Side-chain replacements in a minibinder against YhcF

An arginine, with its long, positively charged side chain, stood out from a loop of the binding site on YhcF, a DNA-binding transcriptional regulator of the GntR family from Actinomycetes. The rest of the site was largely helical, and an 89-residue minibinder was set against it. All structures and binding outcomes described here were predicted by computation, and none was measured in an experiment.

Target sequence: MIVVDETSAVPPFEQIRSQIAAQIRAGELADGHRLPAIRQLAGDLRVAPGTVARAYAELEAAGLITTSRAAGSRVKGQSAEGTLPSQLDLAVQHLLDRAEGSGLSRADVVGLIQGAWAKREMEQGGMK

Starting binder sequence: MDIEELKEKYYEKAENDDADAFEAFDAAFEIAEETMSEEIYEFLRKETEKFLERMAEKREAGTITQAEEDSAYGVRWAWRKYKEEKEEQ

Here is the predicted structure of the unmutated complex.
């Protein structure tokens, strides 16, 4: 399920892109899984088709999906490398266990990660 | 479908503003992929170039919206895919 928060400082295309990317990297979407047609998803999310198109284009550029007119947009190769590295998976599970024990919601955890990432980018100064 | 039918469909959707341009281009590229006509290719190349130049002007002027940036990104992406498919033929 994809959620677009119009009050967020994060543009809608990036919200769509990051949620789909996370689902693919977590193995929730299998290799060959067909994403919704751009127009259909745009209607479902109440965003312009160009917004969804940009999200899909960036997912393709990142190698997470393939797109063709005949086959649509499909998840790429994730089943062979469809799980996170085992150390990273364990770290994520540990984080979730600690968050649950502290009463944090999913939204709180996502916000925590986003903030930490932004701070790392700022401290690394100009690394993009 | 011939170039006149493609133009009619393209112009029908292109009555929308720049933020909605992706839909018009996507529809035109879909039809064009069925015919692979050099005449249609040249028409779409010119229209794509004009649109992207218009977006670049808005960007330089500081007036481009996020929706227009997304539309420009989508149109460039769709054009690239159409061009690649034509070159593979």
């Amino acid at each position: 399920m994809i959620v677009v928060d119009e009050t967020s400082a994060v543009p809608p295309f990036e919200q769509i892109r990051s949620q789909i990317a996370a689902q693919i990297r977590a193995g929730e979407l299998a290799d060959g899984h067909r994403l919704p047609a751009i127009r259909q998803l745009a209607g479902d999310l109440r965003v312009a088709p160009g917004t969804v198109a940009r999200a899909y284009a960036e997912l393709e550029a990142a190698g997470l999906i393939t797109t063709s007119r005949a086959a649509g947009s499909r998840v790429k190769g994730q089943s062979a490398e469809g799980t996170l590295p085992s150390q990273l998976d364990l770290a994520v599970q540990h984080l979730l266990d600690r968050a649950e024990g502290s009463g944090l919601s999913r939204a709180d955890v996502v916000g925590l990660i986003q903030g930490a990432w932004a701070k790392r980018e700022m401290e690394q100064g100009g690394m993009k | 479908m011939d170039i006149e039918e493609l133009k009619e469909k393209y112009y029908e959707k292109a009555e929308n503003d720049d933020a909605d341009a992706f839909e018009a281009f996507d529809a035109a590229f879909e039809i064009a992929e069925e015919t692979m006509s050099e005449e249609i290719y040249e028409f779409l190349r010119k229209e794509t170039e004009k649109f992207l130049e218009r977006m670049a002007e808005k960007r330089e002027a500081g007036t481009i919206t996020q929706a227009e940036e997304d539309s420009a990104y989508g149109v460039r992406w769709a054009w690239r895919k159409y061009k690649e498919e034509k070159e593979e033929q």

The binder initially met the target with two helices. On helix 2, Phe22 lay against target Ile38, Pro49, Gly50 and Ala53, while Asp26 and Glu33 paired with the loop arginine, target Arg69. Helix 4 contributed Gln66, Asp70, Tyr73, Trp77 and Lys81. Each mutant was made from, and compared with, the best design so far, called the parent sequence. Residues belong to the binder unless marked as the target's.

Mutant 1. Against the parent sequence, the mutant carrying Gly74 to Tyr and Glu85 to Gln was predicted to be the weaker binder. Gly74, on helix 4, had only grazed target Ala53. The new ring rested on that alanine, while Trp77 lost target Ile38 and Ala53 and leaned on target Glu60 and Ala61, which suggested crowding. Gln85 gave up a faint contact with target Arg69 and may also have contributed.

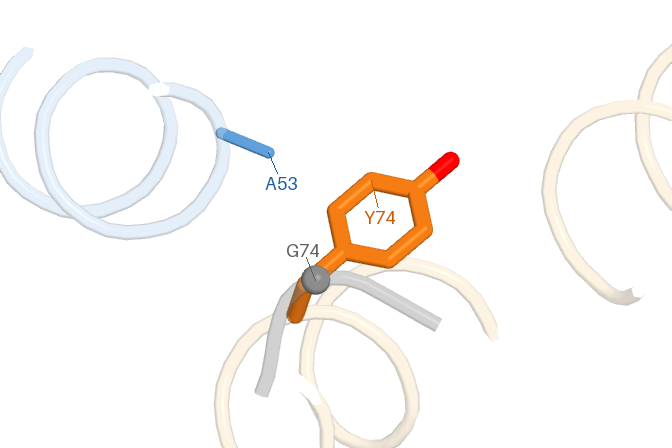
Gly74 to Tyr beside target Ala53, with the old side chain in gray, the new one in orange and the target in blue. These views use one predicted model apiece and draw its polar contacts as dashes; the discussion ignores those that don't recur across predictions.

Mutant 2. The predicted consequence of Phe29 to Tyr, Glu30 to Phe, Glu33 to Asp and Asp70 to Glu was greatly weakened binding. Asp70 had fitted against target Phe13, Thr51 and Arg54, with a hydrogen bond to the threonine and a salt bridge to the arginine. Glutamate, one methylene longer, kept only the threonine, and Gln66 left target Pro11 and Phe13. On helix 2, Asp33 preserved the bridge to target Arg69, so position 70 seemed the likelier cause.

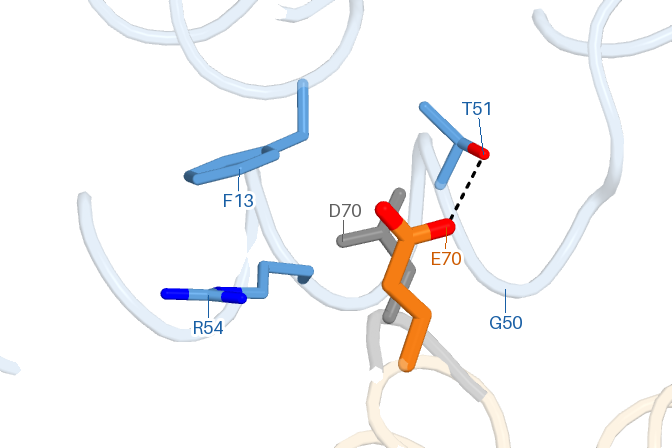
Asp70 to Glu with target Phe13, Gly50, Thr51 and Arg54.

Mutant 3. With Phe22 to Lys and Glu33 to Asp, the modelled interface was likely far worse than that of the parent sequence. The binder could no longer be placed reliably on the target. Lysine put a flexible, charged chain where an aromatic ring had covered a nonpolar patch, a plausible reason for the loss, although it was not tested alone.

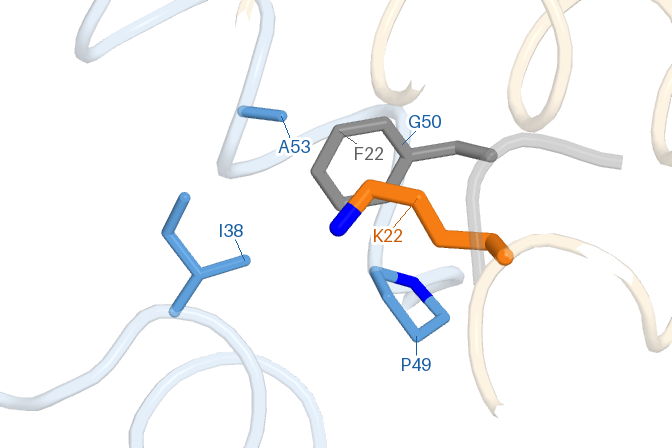
Phe22 to Lys with target Ile38, Pro49, Gly50 and Ala53.

Mutant 4. Once Phe22 to Leu, Asp70 to Pro and Gly74 to Ala were introduced, the binder was predicted to hold the target much more loosely. No dependable binding geometry emerged. Leucine offered less flat surface than phenylalanine, while proline removed the carboxylate that had engaged target Thr51 and Arg54 and may have distorted helix 4.

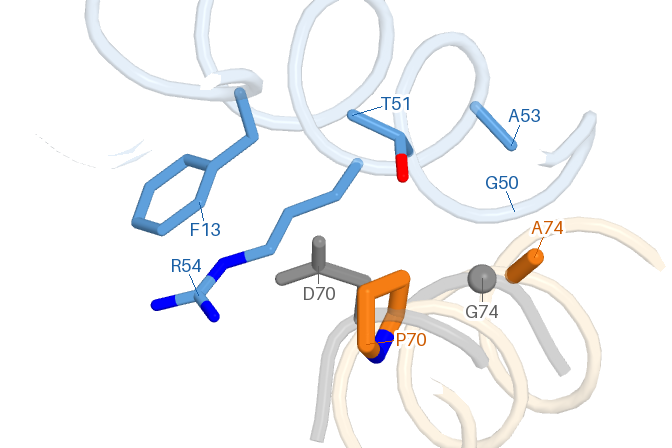
Asp70 to Pro and Gly74 to Ala with target Phe13, Thr51, Ala53 and Arg54.

Mutant 5. Phe22 to Leu, Glu69 to Gln, Tyr73 to Leu and Lys81 to Glu were together expected to weaken the complex severely. The binder's position was again uncertain, leaving only the old contacts as a guide. Besides losing the ring at position 22, this mutant reversed the charge of Lys81, so a salt bridge to target Glu60 may have become a repulsion.

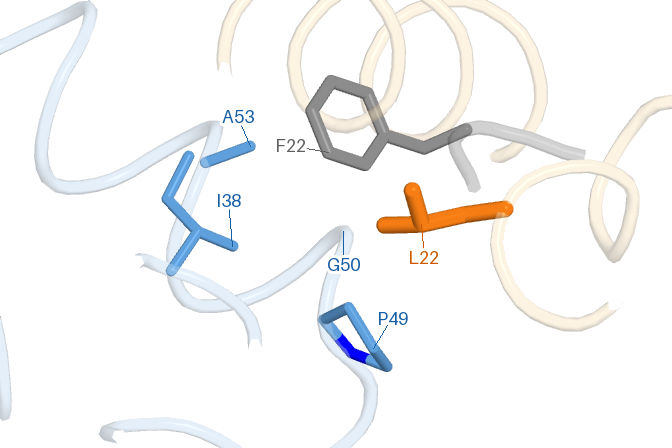
Phe22 to Leu with target Ile38, Pro49, Gly50 and Ala53.

Mutant 6. Compared with the parent sequence, the mutant with Trp77 to Phe and Lys81 to Leu was predicted to bind about equally well, and it was not retained. The smaller ring kept target Tyr56, Ala57 and Thr67 but lost target Ile38, Ala53 and the hydrogen bond to target Glu60. Leu81 lay along target Thr67 and Arg69, and Arg80 took over the salt bridge to target Glu60. Gains and losses may have cancelled.

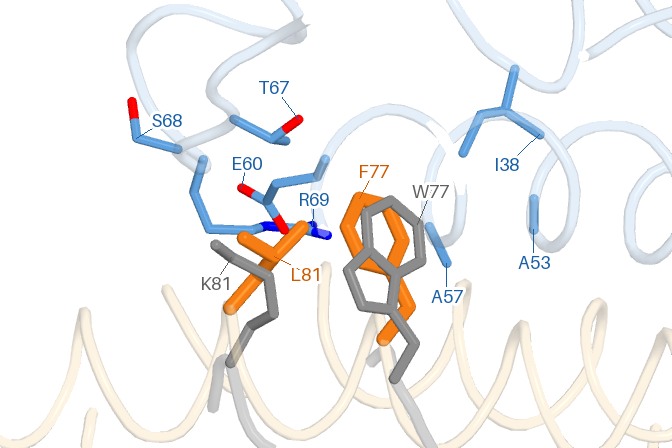
Trp77 to Phe and Lys81 to Leu with target Ile38, Ala53, Ala57, Glu60, Thr67 and Arg69.

Mutant 7. The computed result of Lys9 to Arg, Glu69 to Ser, Tyr73 to Val and Lys81 to Leu was strengthened binding, and this mutant became the parent sequence. Ser69 formed a hydrogen bond to target Arg54, which the glutamate had scarcely reached. Val73 stayed against that arginine while giving up target Ala57 and Glu58. Leu81 and Arg80 behaved as in mutant 6, and Arg9 lay outside the interface. The small side chains around target Arg54 may have supplied the gain, but no replacement was isolated.

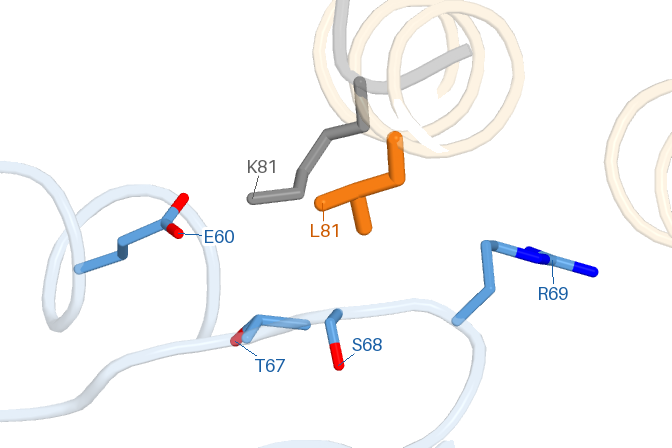
Lys81 to Leu with target Glu60, Thr67, Ser68 and Arg69.

Mutant 8. Ala19 to Ile and Glu30 to Asp gave a modelled interface likely better than that of the parent sequence, and both were carried forward. Glu30 had merely brushed target Arg69, whereas the shorter Asp30 formed a salt bridge with it. Ile19 made no lasting contact, but its loop neighbor Asp20 now met target Pro49 and hydrogen-bonded to the backbone of target Gly50. Glu23 also reached the proline. Either the extra charge pair or the better-seated loop could have helped.

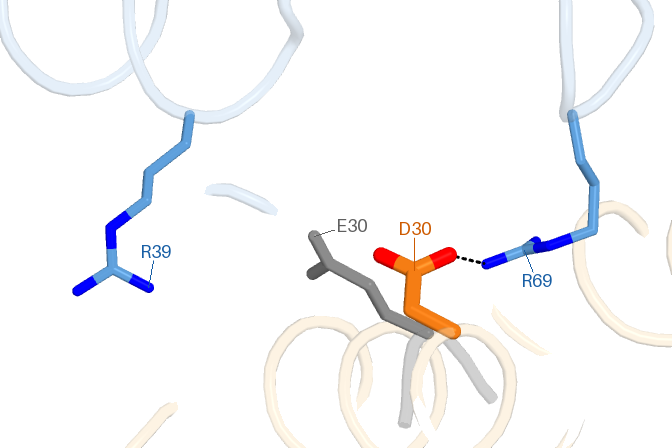
Glu30 to Asp with target Arg39 and Arg69.

Mutant 9. With Phe22 to Val, Glu33 to Arg and Glu85 to Gln in place, the binder was expected to bind far more loosely. It found no well-defined position on the target. Valine was probably too short to cover the patch beneath Phe22, and Arg33 put a positive charge where an acid had paired with target Arg69.

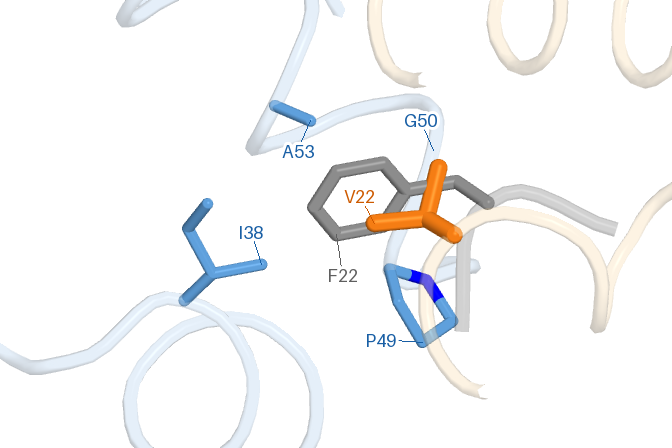
Phe22 to Val with target Ile38, Pro49, Gly50 and Ala53.

Mutant 10. Arg59 to Trp and Ser69 to Leu were predicted to weaken the complex greatly. No trustworthy arrangement of the two proteins was obtained. Leucine could not reproduce the serine's hydrogen bond to target Arg54, and its branched bulk may have fitted poorly there. Arg59, on helix 3, had made no stable target contact, but the tryptophan could have affected the binder's fold.

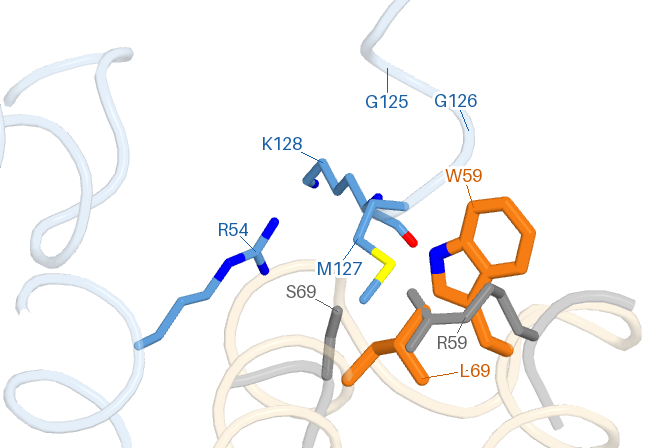
Arg59 to Trp and Ser69 to Leu, superimposed on the parent complex, with target Arg54 and Gly125 to Lys128.

Mutant 11. Relative to the parent sequence, the mutant bearing Lys13 to Leu, Tyr41 to Phe and Lys86 to Arg was predicted to be the stronger binder, and it became the new parent. None of these positions, on helices 1, 3 and 4, touched the target consistently before or after. Packing against target Arg69 shifted from Tyr82 toward Leu81, but the contacts did not explain the improvement.

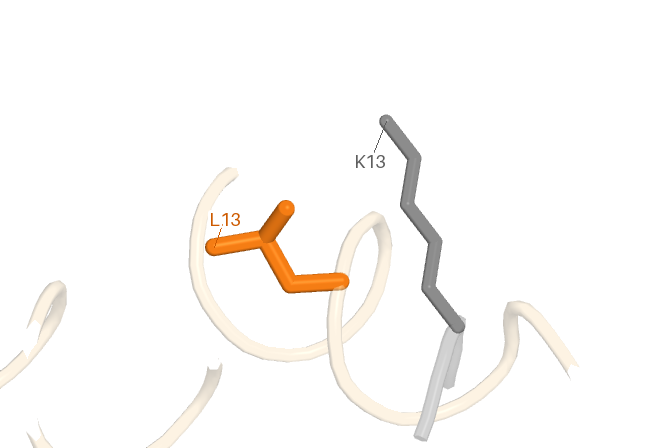
Lys13 to Leu, with no target residue near enough to be drawn.

Mutant 12. The expected consequence of Ala27 to Ser, Thr35 to Ser and Lys46 to Glu was essentially preserved binding, and the parent sequence was kept. Ser27, on helix 2, made only glancing contact with target Arg39, and the other two positions stayed off the interface. Leu81 lost its contact with target Arg69 at no evident cost.

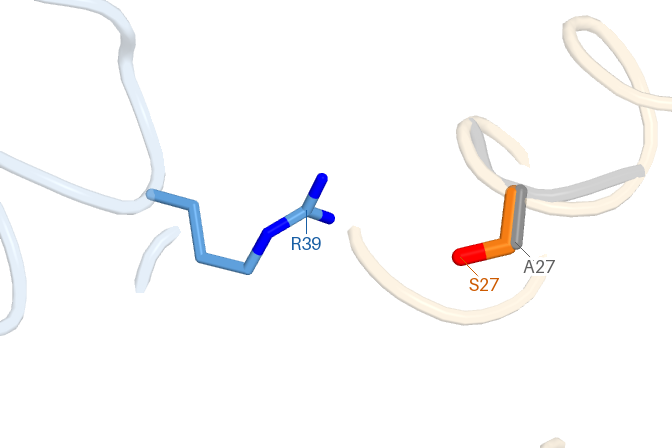
Ala27 to Ser with target Arg39.

Mutant 13. For Met36 to Glu, Glu53 to Asn and Ser71 to Asp, the computed interface was likely on a par with that of the parent sequence, which stayed in place. Only position 71, on helix 4, approached the target, and both side chains just skimmed target Gly50. Asp20 lost a contact with target Ala48, apparently a minor one.

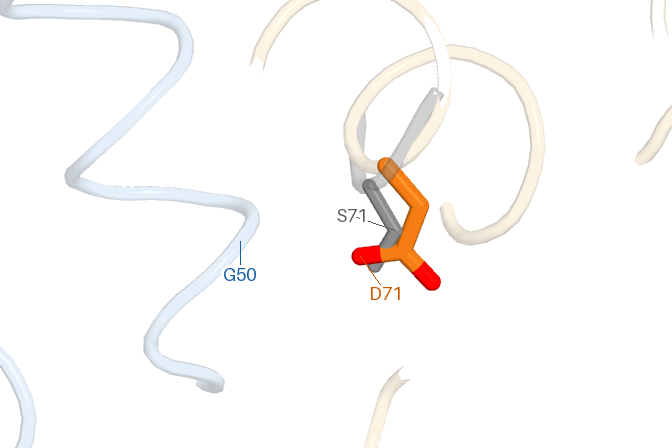
Ser71 to Asp with target Gly50.

Mutant 14. After Ile3 to Leu and Thr35 to Ser, the binder was predicted to bind much as before, and neither replacement was kept. Both were conservative changes away from the target, in helix 1 and a loop, and the interface contacts were unaltered.

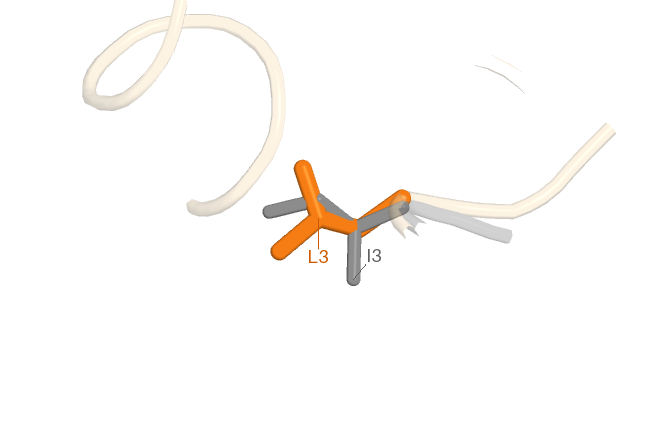
Ile3 to Leu, with no target residue near enough to be drawn.

Mutant 15. Asp20 to Glu, Phe22 to Tyr, Asp70 to Glu and Tyr82 to His were expected to leave the complex much weaker. Tyr22 covered the same patch as phenylalanine, and Glu20 kept the hydrogen bond to target Gly50. Glu70, however, lacked the salt bridge to target Arg54, Ser69 lost its bond to that arginine, and Gln66 parted from target Pro11 and Phe13. The resemblance to mutant 2 implicated the longer acid, although a penalty from the tyrosine hydroxyl could not be excluded.

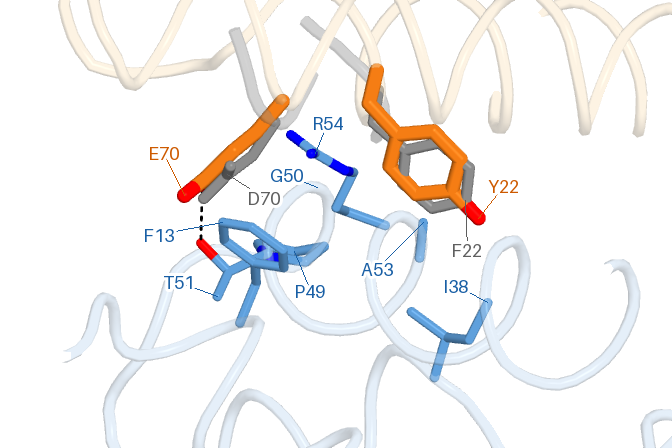
Phe22 to Tyr and Asp70 to Glu with target Phe13, Ile38, Pro49, Thr51 and Arg54.

Mutant 16. Beside the parent sequence, the mutant with Gln66 to Met, Asp70 to Gln and Val73 to Tyr was predicted to be by far the weaker binder. Neutral Gln70 retained only the hydrogen bond to target Thr51. Met66 did not hold target Pro11 or Phe13, and the bond from Ser69 to target Arg54 disappeared. Tyr73 regained target Ala57, which apparently could not offset these losses along helix 4.

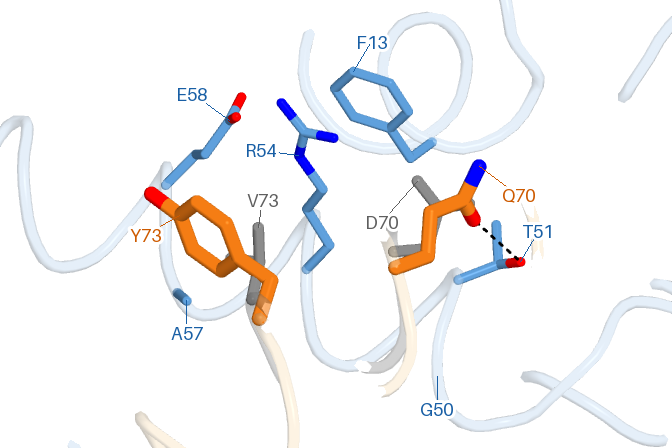
Asp70 to Gln and Val73 to Tyr with target Phe13, Thr51, Arg54, Ala57 and Glu58.

Mutant 17. With Phe22 to Asn, Glu33 to Gln, Arg80 to Met and Glu85 to Lys, the predicted interface was likely much poorer than that of the parent sequence. The complex was too uncertain for new contacts to be assigned. A small polar group had replaced the ring on the nonpolar patch, charges that had paired with target Arg69 and Glu60 were removed, and Lys85 added positive charge near that arginine. Any of these could have contributed.

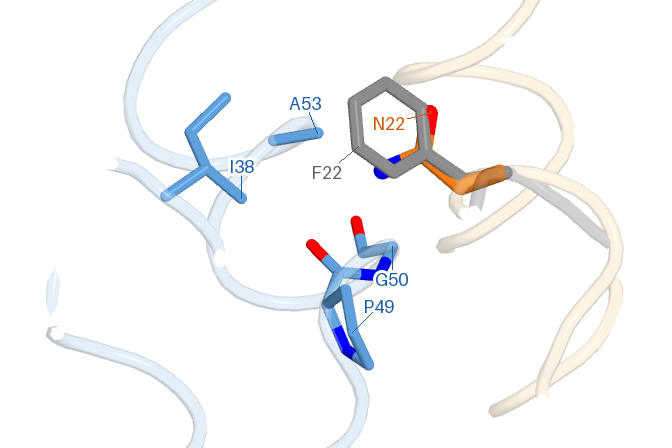
Phe22 to Asn, superimposed on the parent complex, with target Ile38, Pro49, Gly50 and Ala53.

Mutant 18. Once it carried Asp70 to Ile, Leu81 to Phe and Glu85 to Pro, the binder was predicted to grip the target far less tightly. No convincing docked structure was found. Isoleucine could offer neither the hydrogen bond to target Thr51 nor the salt bridge to target Arg54. The larger ring and the proline may also have disturbed the end of helix 4, beside target Thr67 and Arg69.

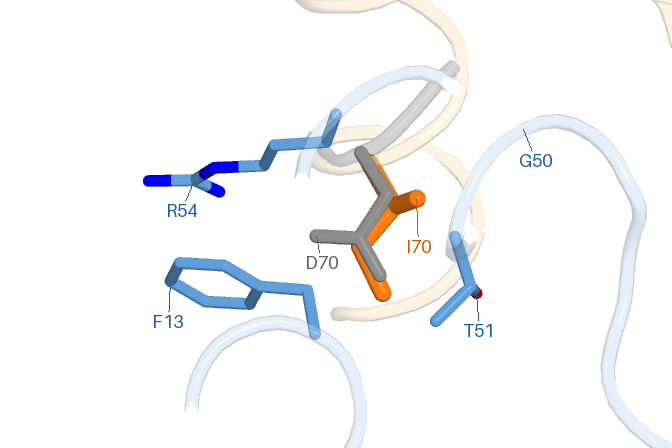
Asp70 to Ile, superimposed on the parent complex, with target Phe13, Gly50, Thr51 and Arg54.

The best design overall was mutant 11, which also carried the replacements of mutants 7 and 8. It was predicted to bind far better than the starting design, and its interface was modelled with confidence.

Final binder sequence: MDIEELKERYYELAENDDIDAFEAFDAAFDIAEETMSEEIFEFLRKETEKFLERMAEKREAGTITQAESDSAVGVRWAWRLYKEEREEQ

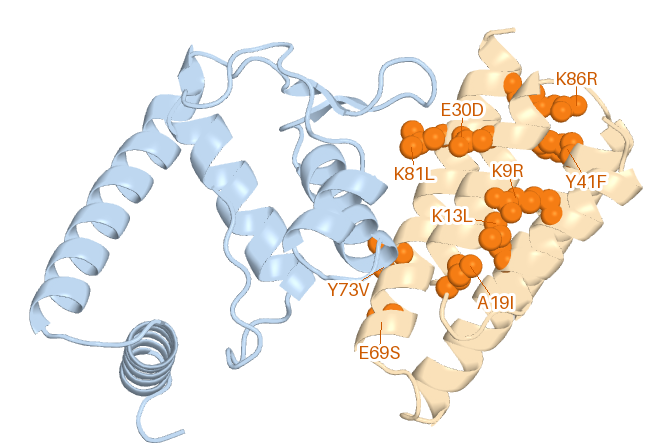
The whole final complex, with the target in pale blue, the binder in pale orange and side chains that differ from the start as orange spheres.

The predictions favored a binder anchored by Phe22, lying on target Ile38, Pro49, Gly50 and Ala53, and by Asp70, a short acid engaging both target Thr51 and Arg54. Around these, they favored small Ser69 and Val73 beside target Arg54, Gln66 against target Pro11 and Phe13, and Asp20 at the backbone of target Gly50. Acids at positions 26, 30 and 33 complemented target Arg69. An aromatic ring at 77 and leucine at 81 covered the surface around target Thr67, while Arg80 paired with target Glu60.

The predictions disfavored every mutant that replaced Phe22 or Asp70, even with a close relative, although other replacements always came with them. On thinner evidence, they also argued against a bulky ring at 74, leucine at 69, proline within helix 4, and like charges facing target Arg69 or Glu60.